Mutating a helical minibinder against a ferredoxin-type domain

The target was a 4Fe-4S ferredoxin-type domain-containing protein from Alteromonadales.

Target sequence: MSVSITKDCIACFACKEVCPQKAISSGQSAFSVIAHRCNECSDNPNGPQCAHICPVETAIVDNKGQALNPLGSLTGLPQDLNVIALSN

Starting binder: SNYEVAEKQRKALRAIRTHLKRVRGNKELALRFLDKMEEVADILEMNKEEPEAREYGRELRRFVRENRREVERLP

Computed backbone of the complex, before any changes:
């Protein structure tokens, strides 16, 4: 199983530079994941490095299609203030 | 080839500039985008195998510094 890159990707090379498995393939538009190389960063305690470095929210998804860098992840401030200081 | 990699990197800078224009209406998001681009520049400039990657990193850092000034002046 692997992560995937969505069409929101801007092909900036960020994820390709950080992937420890070299699983990112460059293209003319969105980059893609070579699925058999990707281990979902299962051996990295900090999680998927591609999602951490990606500058475009929602461009990286897990094997279920859920965003690993969802809307709000770059700013850390959800719109609704029930998360002032993240409720905890 | 080196020329093909450099061309893809120049295209990447154009895409980065276009994306910044798209998010400039949200000052905090634009600054966080530039923060991430600076991290990428740091990584690229440490690439020991490809001079083109280091050059791209230098160009990206310059882009970030120039545009951070403009974004910080936004209301």
């Amino acid at each position: 199983m692997s992560v995937s890159i969505t069409k929101d990707c801007i092909a900036c090379f960020a994820c390709k530079e950080v992937c420890p498995q070299k699983a990112i393939s460059s293209g003319q538009s969105a980059f893609s994941v070579i699925a058999h190389r990707c281990n979902e960063c299962s051996d990295n305690p900090n999680g998927p490095q591609c999602a951490h470095i990606c500058p475009v929210e929602t461009a990286i998804v897990d094997n279920k299609g859920q965003a690993l860098n969802p809307l709000g992840s770059l700013t850390g401030l959800p719109q609704d203030l029930n998360v002032i200081a993240l409720s905890n | 080839s080196n020329y093909e990699v450099a061309e893809k990197q120049r295209k990447a800078l154009r895409a980065i500039r276009t994306h910044l224009k798209r998010v400039r209406g949200n000052k905090e998001l634009a600054l966080r985008f530039l923060d991430k681009m600076e991290e990428v520049a740091d990584i690229l400039e440490m690439n020991k195998e490809e001079p083109e990657a280091r050059e791209y990193g230098r160009e990206l850092r310059r882009f970030v510094r120039e545009n951070r000034r403009e974004v910080e002046r936004l209301p």

All structures and binding outcomes here were computed, and none was measured.

The first mutant of the starting binder combined Leu29→Ile, Asn47→Ile and Glu50→Tyr, and was predicted to destabilize the complex severely. Leu29, in the second helix, had rested against the target's Leu74 and Thr75. In the following loop, Asn47 had hydrogen-bonded to the target's Glu17, while Glu50 had no regular partner. An isoleucine side chain cannot form that bond, but the mutant could not be placed reliably on the target, so the cause remained uncertain.

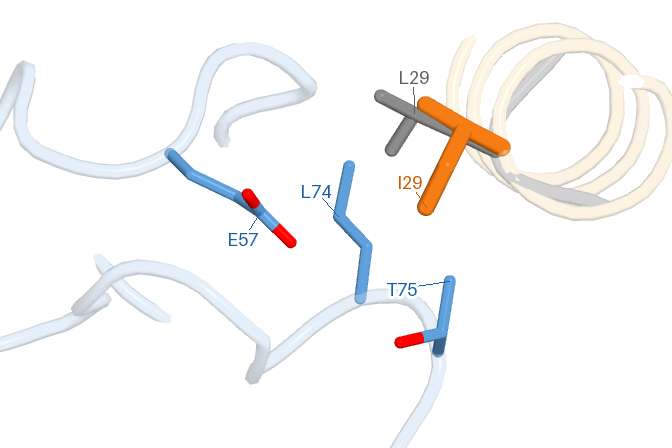
Leu29→Ile, overlaid on the earlier pose near the target's Leu74 and Thr75, with the old side chain gray, the new one orange and target residues blue. Dashes in these pictures mark polar contacts in a single prediction; some don't hold up in repeat predictions, and the text doesn't count them.

Lys8→Gln, Phe33→Met and Met37→Ile were also predicted to destabilize the starting complex greatly. Lys8, in the first helix, had touched the target's Phe13 and hydrogen-bonded to its Ser26. In the second helix, Phe33 had met the target's Ile10 and Pro55, and Met37 its Pro55. No dependable pose emerged, perhaps because two separate contact patches were disturbed at once.

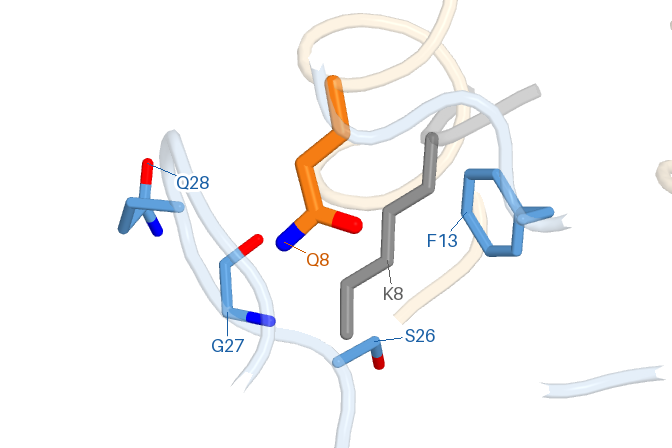
Lys8→Gln beside the target's Phe13, Ser26, Gly27 and Gln28.

Pairing Leu29→Ala with Asn47→Ser gave a mutant predicted to destabilize the complex. Ala29 kept the target's Thr75 and exchanged Leu74 for Leu77, and Ser47 preserved the hydrogen bond to its Glu17. Elsewhere, the binder's Glu28 left the target's Thr75, and its Tyr56 lost a hydrogen bond to the target's Cys12 backbone. Other contacts formed, however, so the explanation was incomplete. The starting binder remained the current lead.

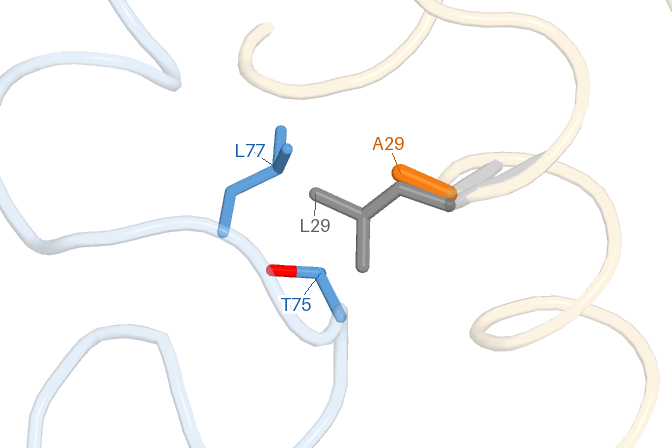
Leu29→Ala near the target's Thr75 and Leu77, with the old binder overlaid on the new pose.

Leu29→Ala, this time with Leu44→Thr and Tyr56→Met, was predicted to stabilize the complex, and this mutant became the current lead. The binder shifted, and Ala29 again lay against the target's Thr75 and Leu77. Leu44, in the second helix, had faced the target's charged Glu17, whereas Thr44 met its Phe13. In the third helix, Met56 gave up the tyrosine's hydrogen bond but touched the target's Cys12 and Phe13, nonpolar partners suited to a flexible thioether. Smaller side chains may have let the helices settle differently, although no single mutation could be credited.

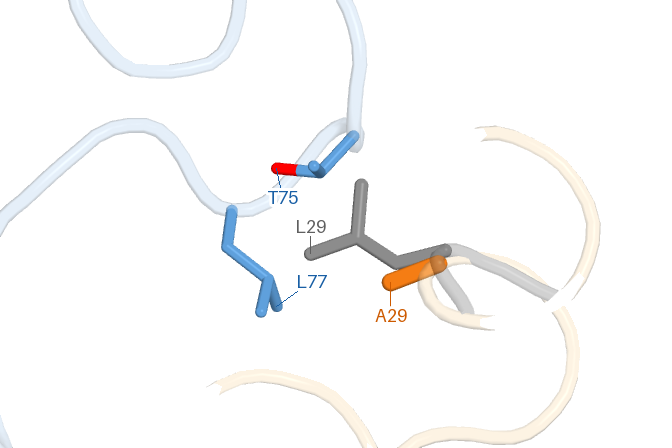
Leu29→Ala against the target's Thr75 and Leu77, with the previous binder superimposed on the new pose.

A large predicted destabilization followed from Ala12→Asn and Ile16→Gln, both in the first helix. Ala12 had only grazed the target's Ile10, and Ile16 had packed against it. Both replacements touched that residue, and Asn12 added a hydrogen bond to its backbone. The likely cost was placing polar amides against a hydrocarbon side chain, where they would lose contact with water for little return.

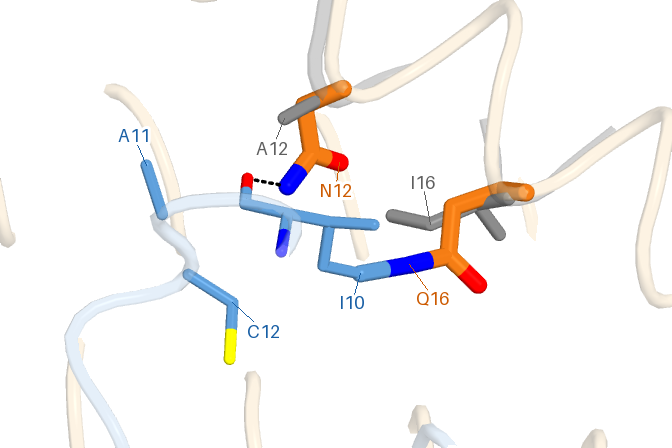
Ala12→Asn and Ile16→Gln beside the target's Ile10, Ala11 and Cys12.

Lys21→Arg and Asn47→Ser were together predicted to stabilize the complex, and both were carried forward. The binder's position 21, in the first helix, stayed out of the interface. Ser47, like the asparagine, hydrogen-bonded to the target's Glu17. Nearby, the binder's Glu50 moved away from the like charge of Glu17 and met the target's Lys16. The shorter serine may have allowed this better arrangement of charges, though it had not sufficed alongside Leu29→Ala in the starting binder.

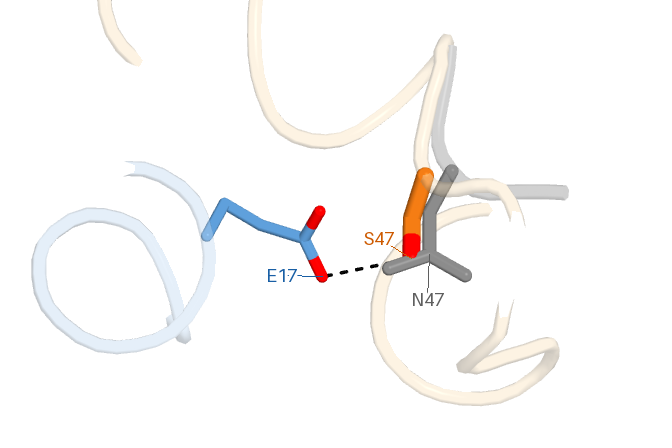
Asn47→Ser next to the target's Glu17.

The next mutant, with Lys11→Arg and His19→Gln in the first helix, was predicted to stabilize the complex and became the current lead. Arg11 only brushed the target's Ser29, as the lysine had, and Gln19 dropped the histidine's contact with the target's Val56. The binder's Glu4 gained a backbone hydrogen bond to the target's Gln28, while its Ile16 drew back from the target's Ile10. These contacts did not readily explain the gain.

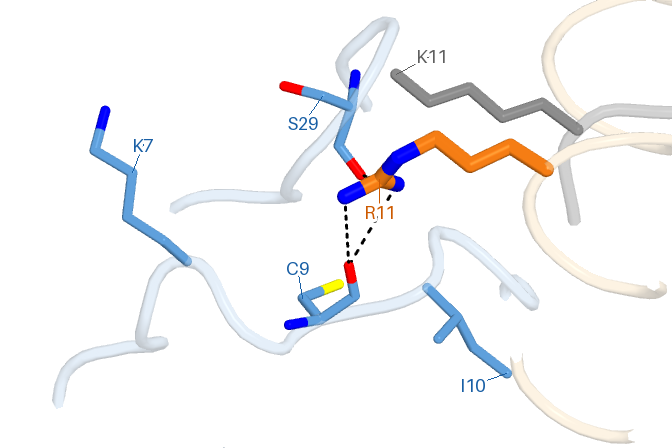
Lys11→Arg near the target's Lys7, Cys9, Ile10 and Ser29.

Ala29→Met, Val40→Glu and Lys48→Asn were predicted to destabilize the complex sharply, leaving no credible pose. Val40, in the second helix, had nestled among the target's Cys12, Ala14, Ile53 and Pro55. Burying a carboxylate in that nonpolar hollow was the most plausible problem. Methionine may also have crowded the target's Thr75 and Leu77, where Ala29 had fitted. The loop residue Lys48 had made only glancing contact with the target's Glu17.

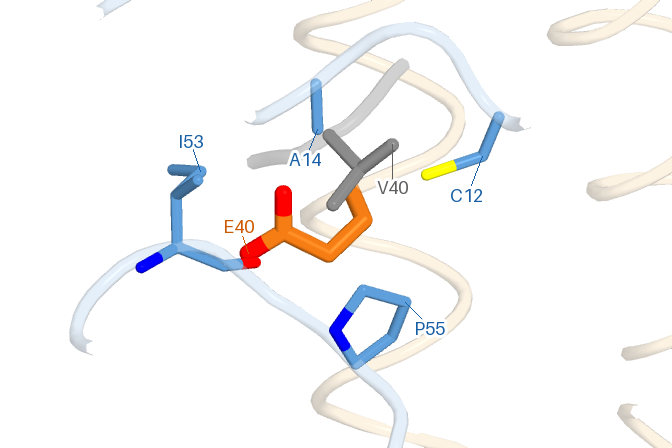
Val40→Glu among the target's Cys12, Ala14, Ile53 and Pro55.

Three aromatic substitutions, Lys8→Trp, Glu50→Tyr and Glu52→Trp, were predicted to destabilize the complex markedly. Trp8 still touched the target's Ala11 and Gln28 but lacked the lysine's hydrogen bond to its Gly27 backbone. Tyr50 reached the target's Phe13 and replaced a salt bridge to its Lys16 with a hydrogen bond. Trp52, in the third helix, lay against Phe13 as the glutamate had. The added bulk apparently could not make up for the lost charged interactions.

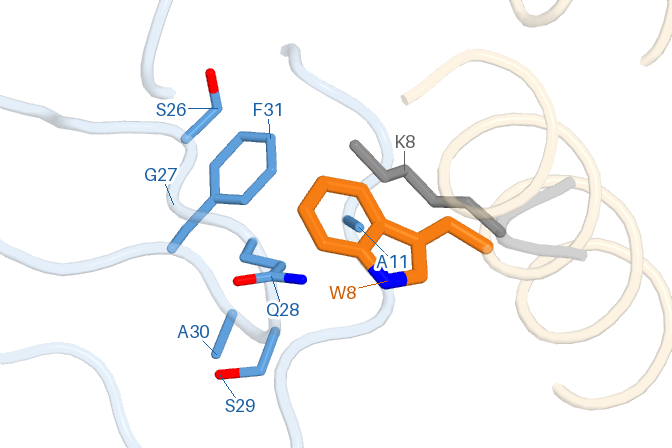
Lys8→Trp beside the target's Ala11 and its stretch from Ser26 to Phe31.

With Arg22→Val and Arg32→Lys, the predicted stability was essentially unchanged, and the current lead was kept. Arg22, in the first helix, had skimmed the target's Leu81 and Asn82, which valine did not reach. Lys32, in the second helix, stayed against the target's Thr75 but lost the arginine's hydrogen bond to its backbone. That bond therefore seemed dispensable.

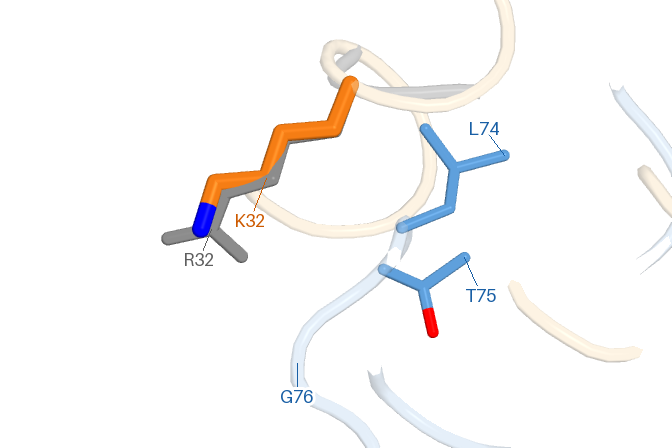
Arg32→Lys alongside the target's Leu74, Thr75 and Gly76.

Reverting two positions, through Arg11→Lys and Ser47→Asn, was predicted to destabilize the complex. Their own contacts hardly changed, with Lys11 skimming the target's Ser29 and Asn47 bonding to its Glu17. However, the binder's Thr44 lost the target's Ala14, and its Glu50 no longer lay against the target's Lys16. This supported the idea that serine helped position the loop, without excluding a role for Arg11.

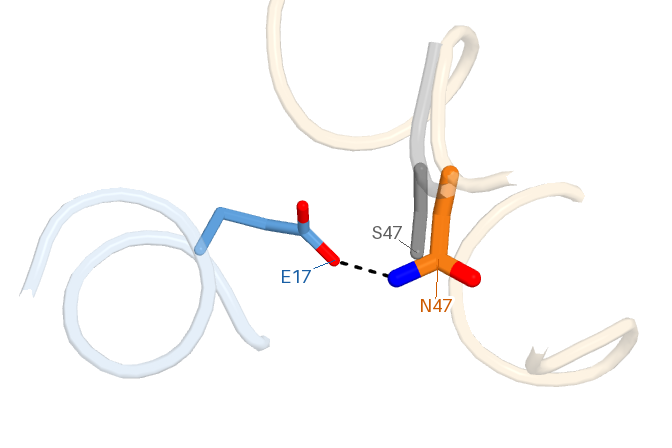
Ser47→Asn next to the target's Glu17.

Glu4→Leu and Ala12→Phe, in the first helix, were predicted to destabilize the complex. Leu4 retained the hydrogen bond to the target's Gln28, which used the binder's backbone. Phe12 pressed against the target's Ile10 and Cys12, while the binder's Thr44 lost the target's Ala14. Both larger residues tried at position 12 had now appeared in poorer mutants, suggesting limited room there, though neither was tested alone.

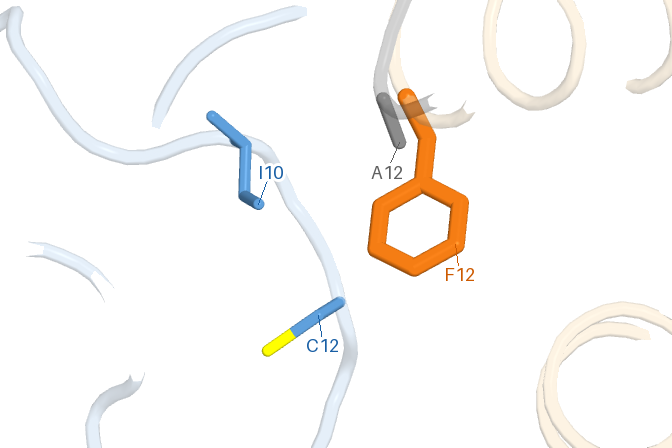
Ala12→Phe against the target's Ile10 and Cys12.

Combining Glu4→Leu with Phe33→Asp and Met37→Gly was predicted to destabilize the complex severely. The pose shifted, and Leu4 kept only a faint contact with the target's Gln28. Phe33 had lightly touched the target's Pro55 and Leu74, whereas Asp33 put a charge against Leu74. Gly37 abandoned the methionine's contact with Pro55, and the binder's Val23 and Asn26 lost the target's Leu77. Removing two hydrophobic side chains and introducing a flexible glycine probably undermined both the second helix and its fit.

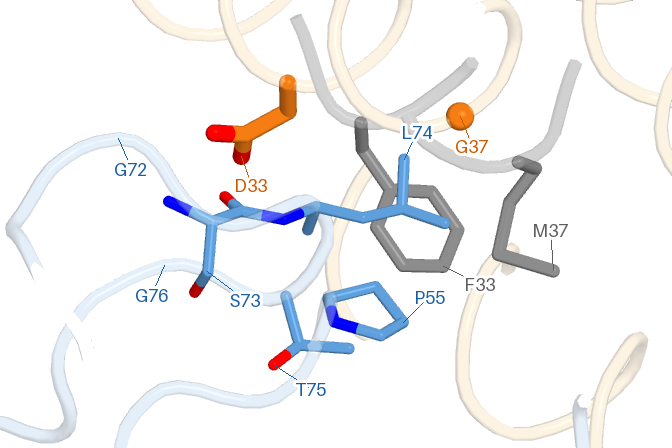
Phe33→Asp and Met37→Gly near the target's Pro55 and its loop from Gly72 to Gly76.

Glu7→Met and Ile16→Leu, in the first helix, were predicted neither to stabilize nor to destabilize the complex appreciably, and were not retained. Met7 lost the glutamate's marginal contact with the target's Gln28. Leu16 met the target's Ile10 more fully than isoleucine had, suggesting that either hydrophobic isomer could serve.

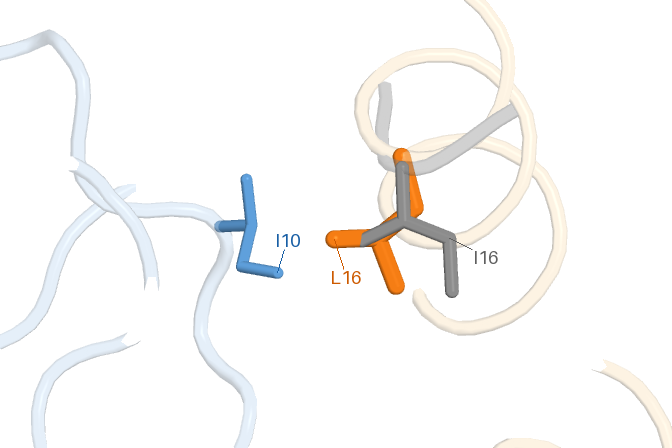
Ile16→Leu beside the target's Ile10.

The mutant carrying Lys8→Arg and Ile43→Val had about the same predicted stability as the current lead, which stayed in place. Arg8 kept the hydrogen bond to the target's Gly27 backbone and added one to its Gln28, as suits a long, positively charged donor. Val43, in the second helix, still touched the target's Glu17 and Val18 but fell short of its Ile53. The changes were either both tolerated or mutually offsetting.

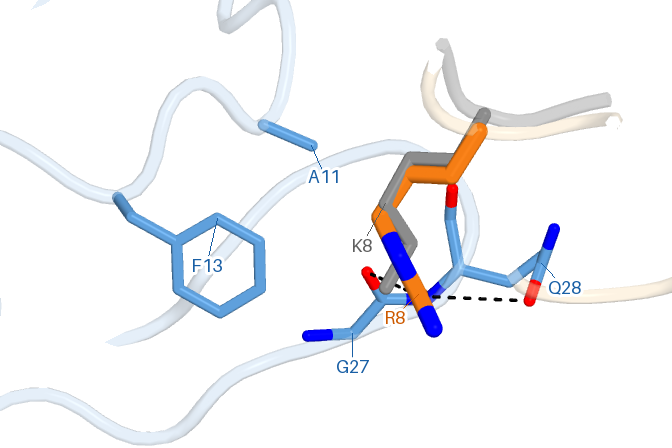
Lys8→Arg near the target's Ala11, Phe13, Gly27 and Gln28.

Arg11→Ile together with Ile43→Glu was predicted to destabilize the complex. Ile11 lost the arginine's slight contact with the target's Ser29. Glu43 kept the target's Val18 but lost its Glu17 and Ile53. Since valine had also lost Ile53 without evident harm, repulsion from Glu17 or a charge beside nonpolar Val18 seemed the likelier explanation, though position 11 may have contributed.

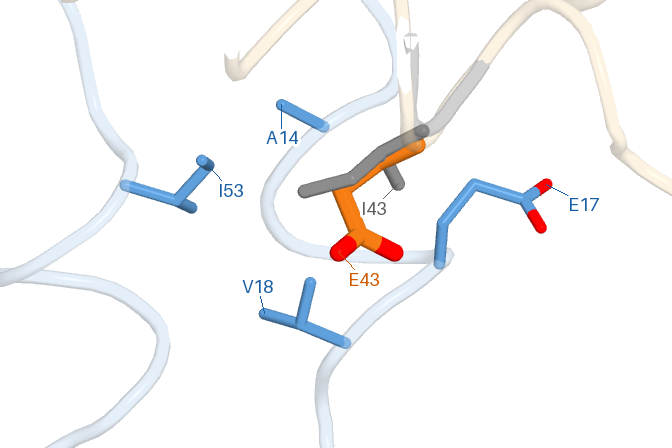
Ile43→Glu among the target's Ala14, Glu17, Val18 and Ile53.

For Arg22→Val with Thr44→Phe, the prediction was a strongly destabilized complex. Val22 now touched the target's Leu81, Ile84 and Ala85, and Phe44 added the target's Cys12 to the threonine's partners, Phe13 and Ala14. Yet the binder's Glu4 and Lys8 lost their hydrogen bonds to the target's Gln28 and Gly27. Because Val22 had been tolerated in an earlier mutant, suspicion fell on the bulky ring, which may have pried the first helix from its contacts.

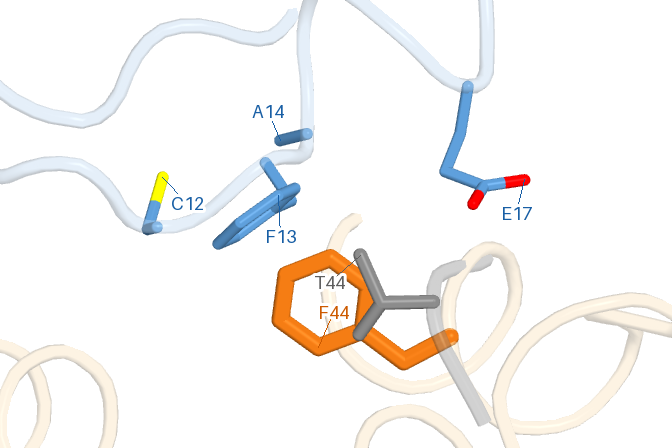
Thr44→Phe beside the target's Cys12, Phe13, Ala14 and Glu17.

The best design overall carried Lys11→Arg, His19→Gln, Lys21→Arg, Leu29→Ala, Leu44→Thr, Asn47→Ser and Tyr56→Met. Its interface was modelled with confidence, and it was predicted to form a far more stable complex than the starting binder.

Final binder: SNYEVAEKQRRALRAIRTQLRRVRGNKEAALRFLDKMEEVADITEMSKEEPEAREMGRELRRFVRENRREVERLP

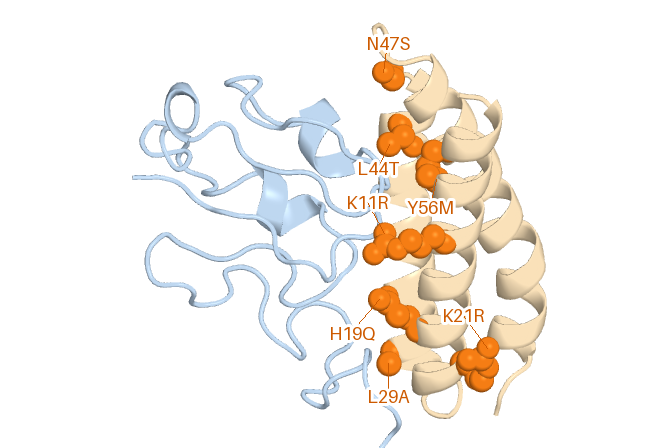
The final complex, with the target pale blue, the binder pale orange and side chains that differ from the start shown as orange spheres.

The predictions favored an interface built on the binder's second helix, with nonpolar Met37, Val40 and Ile43 covering the target's Cys12, Ala14, Val18, Ile53 and Pro55, and Lys36 hydrogen-bonding to the target's His52 backbone. Compact residues suited the flanks: Ala29 against the target's Thr75 and Leu77, and Thr44 against its Phe13 and Ala14. The binder's Met56 supplied a flexible nonpolar contact with the target's Cys12. At the edges, the preferred binder had lysine or arginine at position 8 for the target's Gly27 backbone, serine at 47 for its Glu17, and glutamate at 50 for its Lys16.

Although the mutations were always tested in groups, the predictions argued against acidic residues at binder positions 33, 40 and 43, glycine at 37, a polar residue at 16, enlargement of Ala12, and aromatic rings at 8, 44 and 50.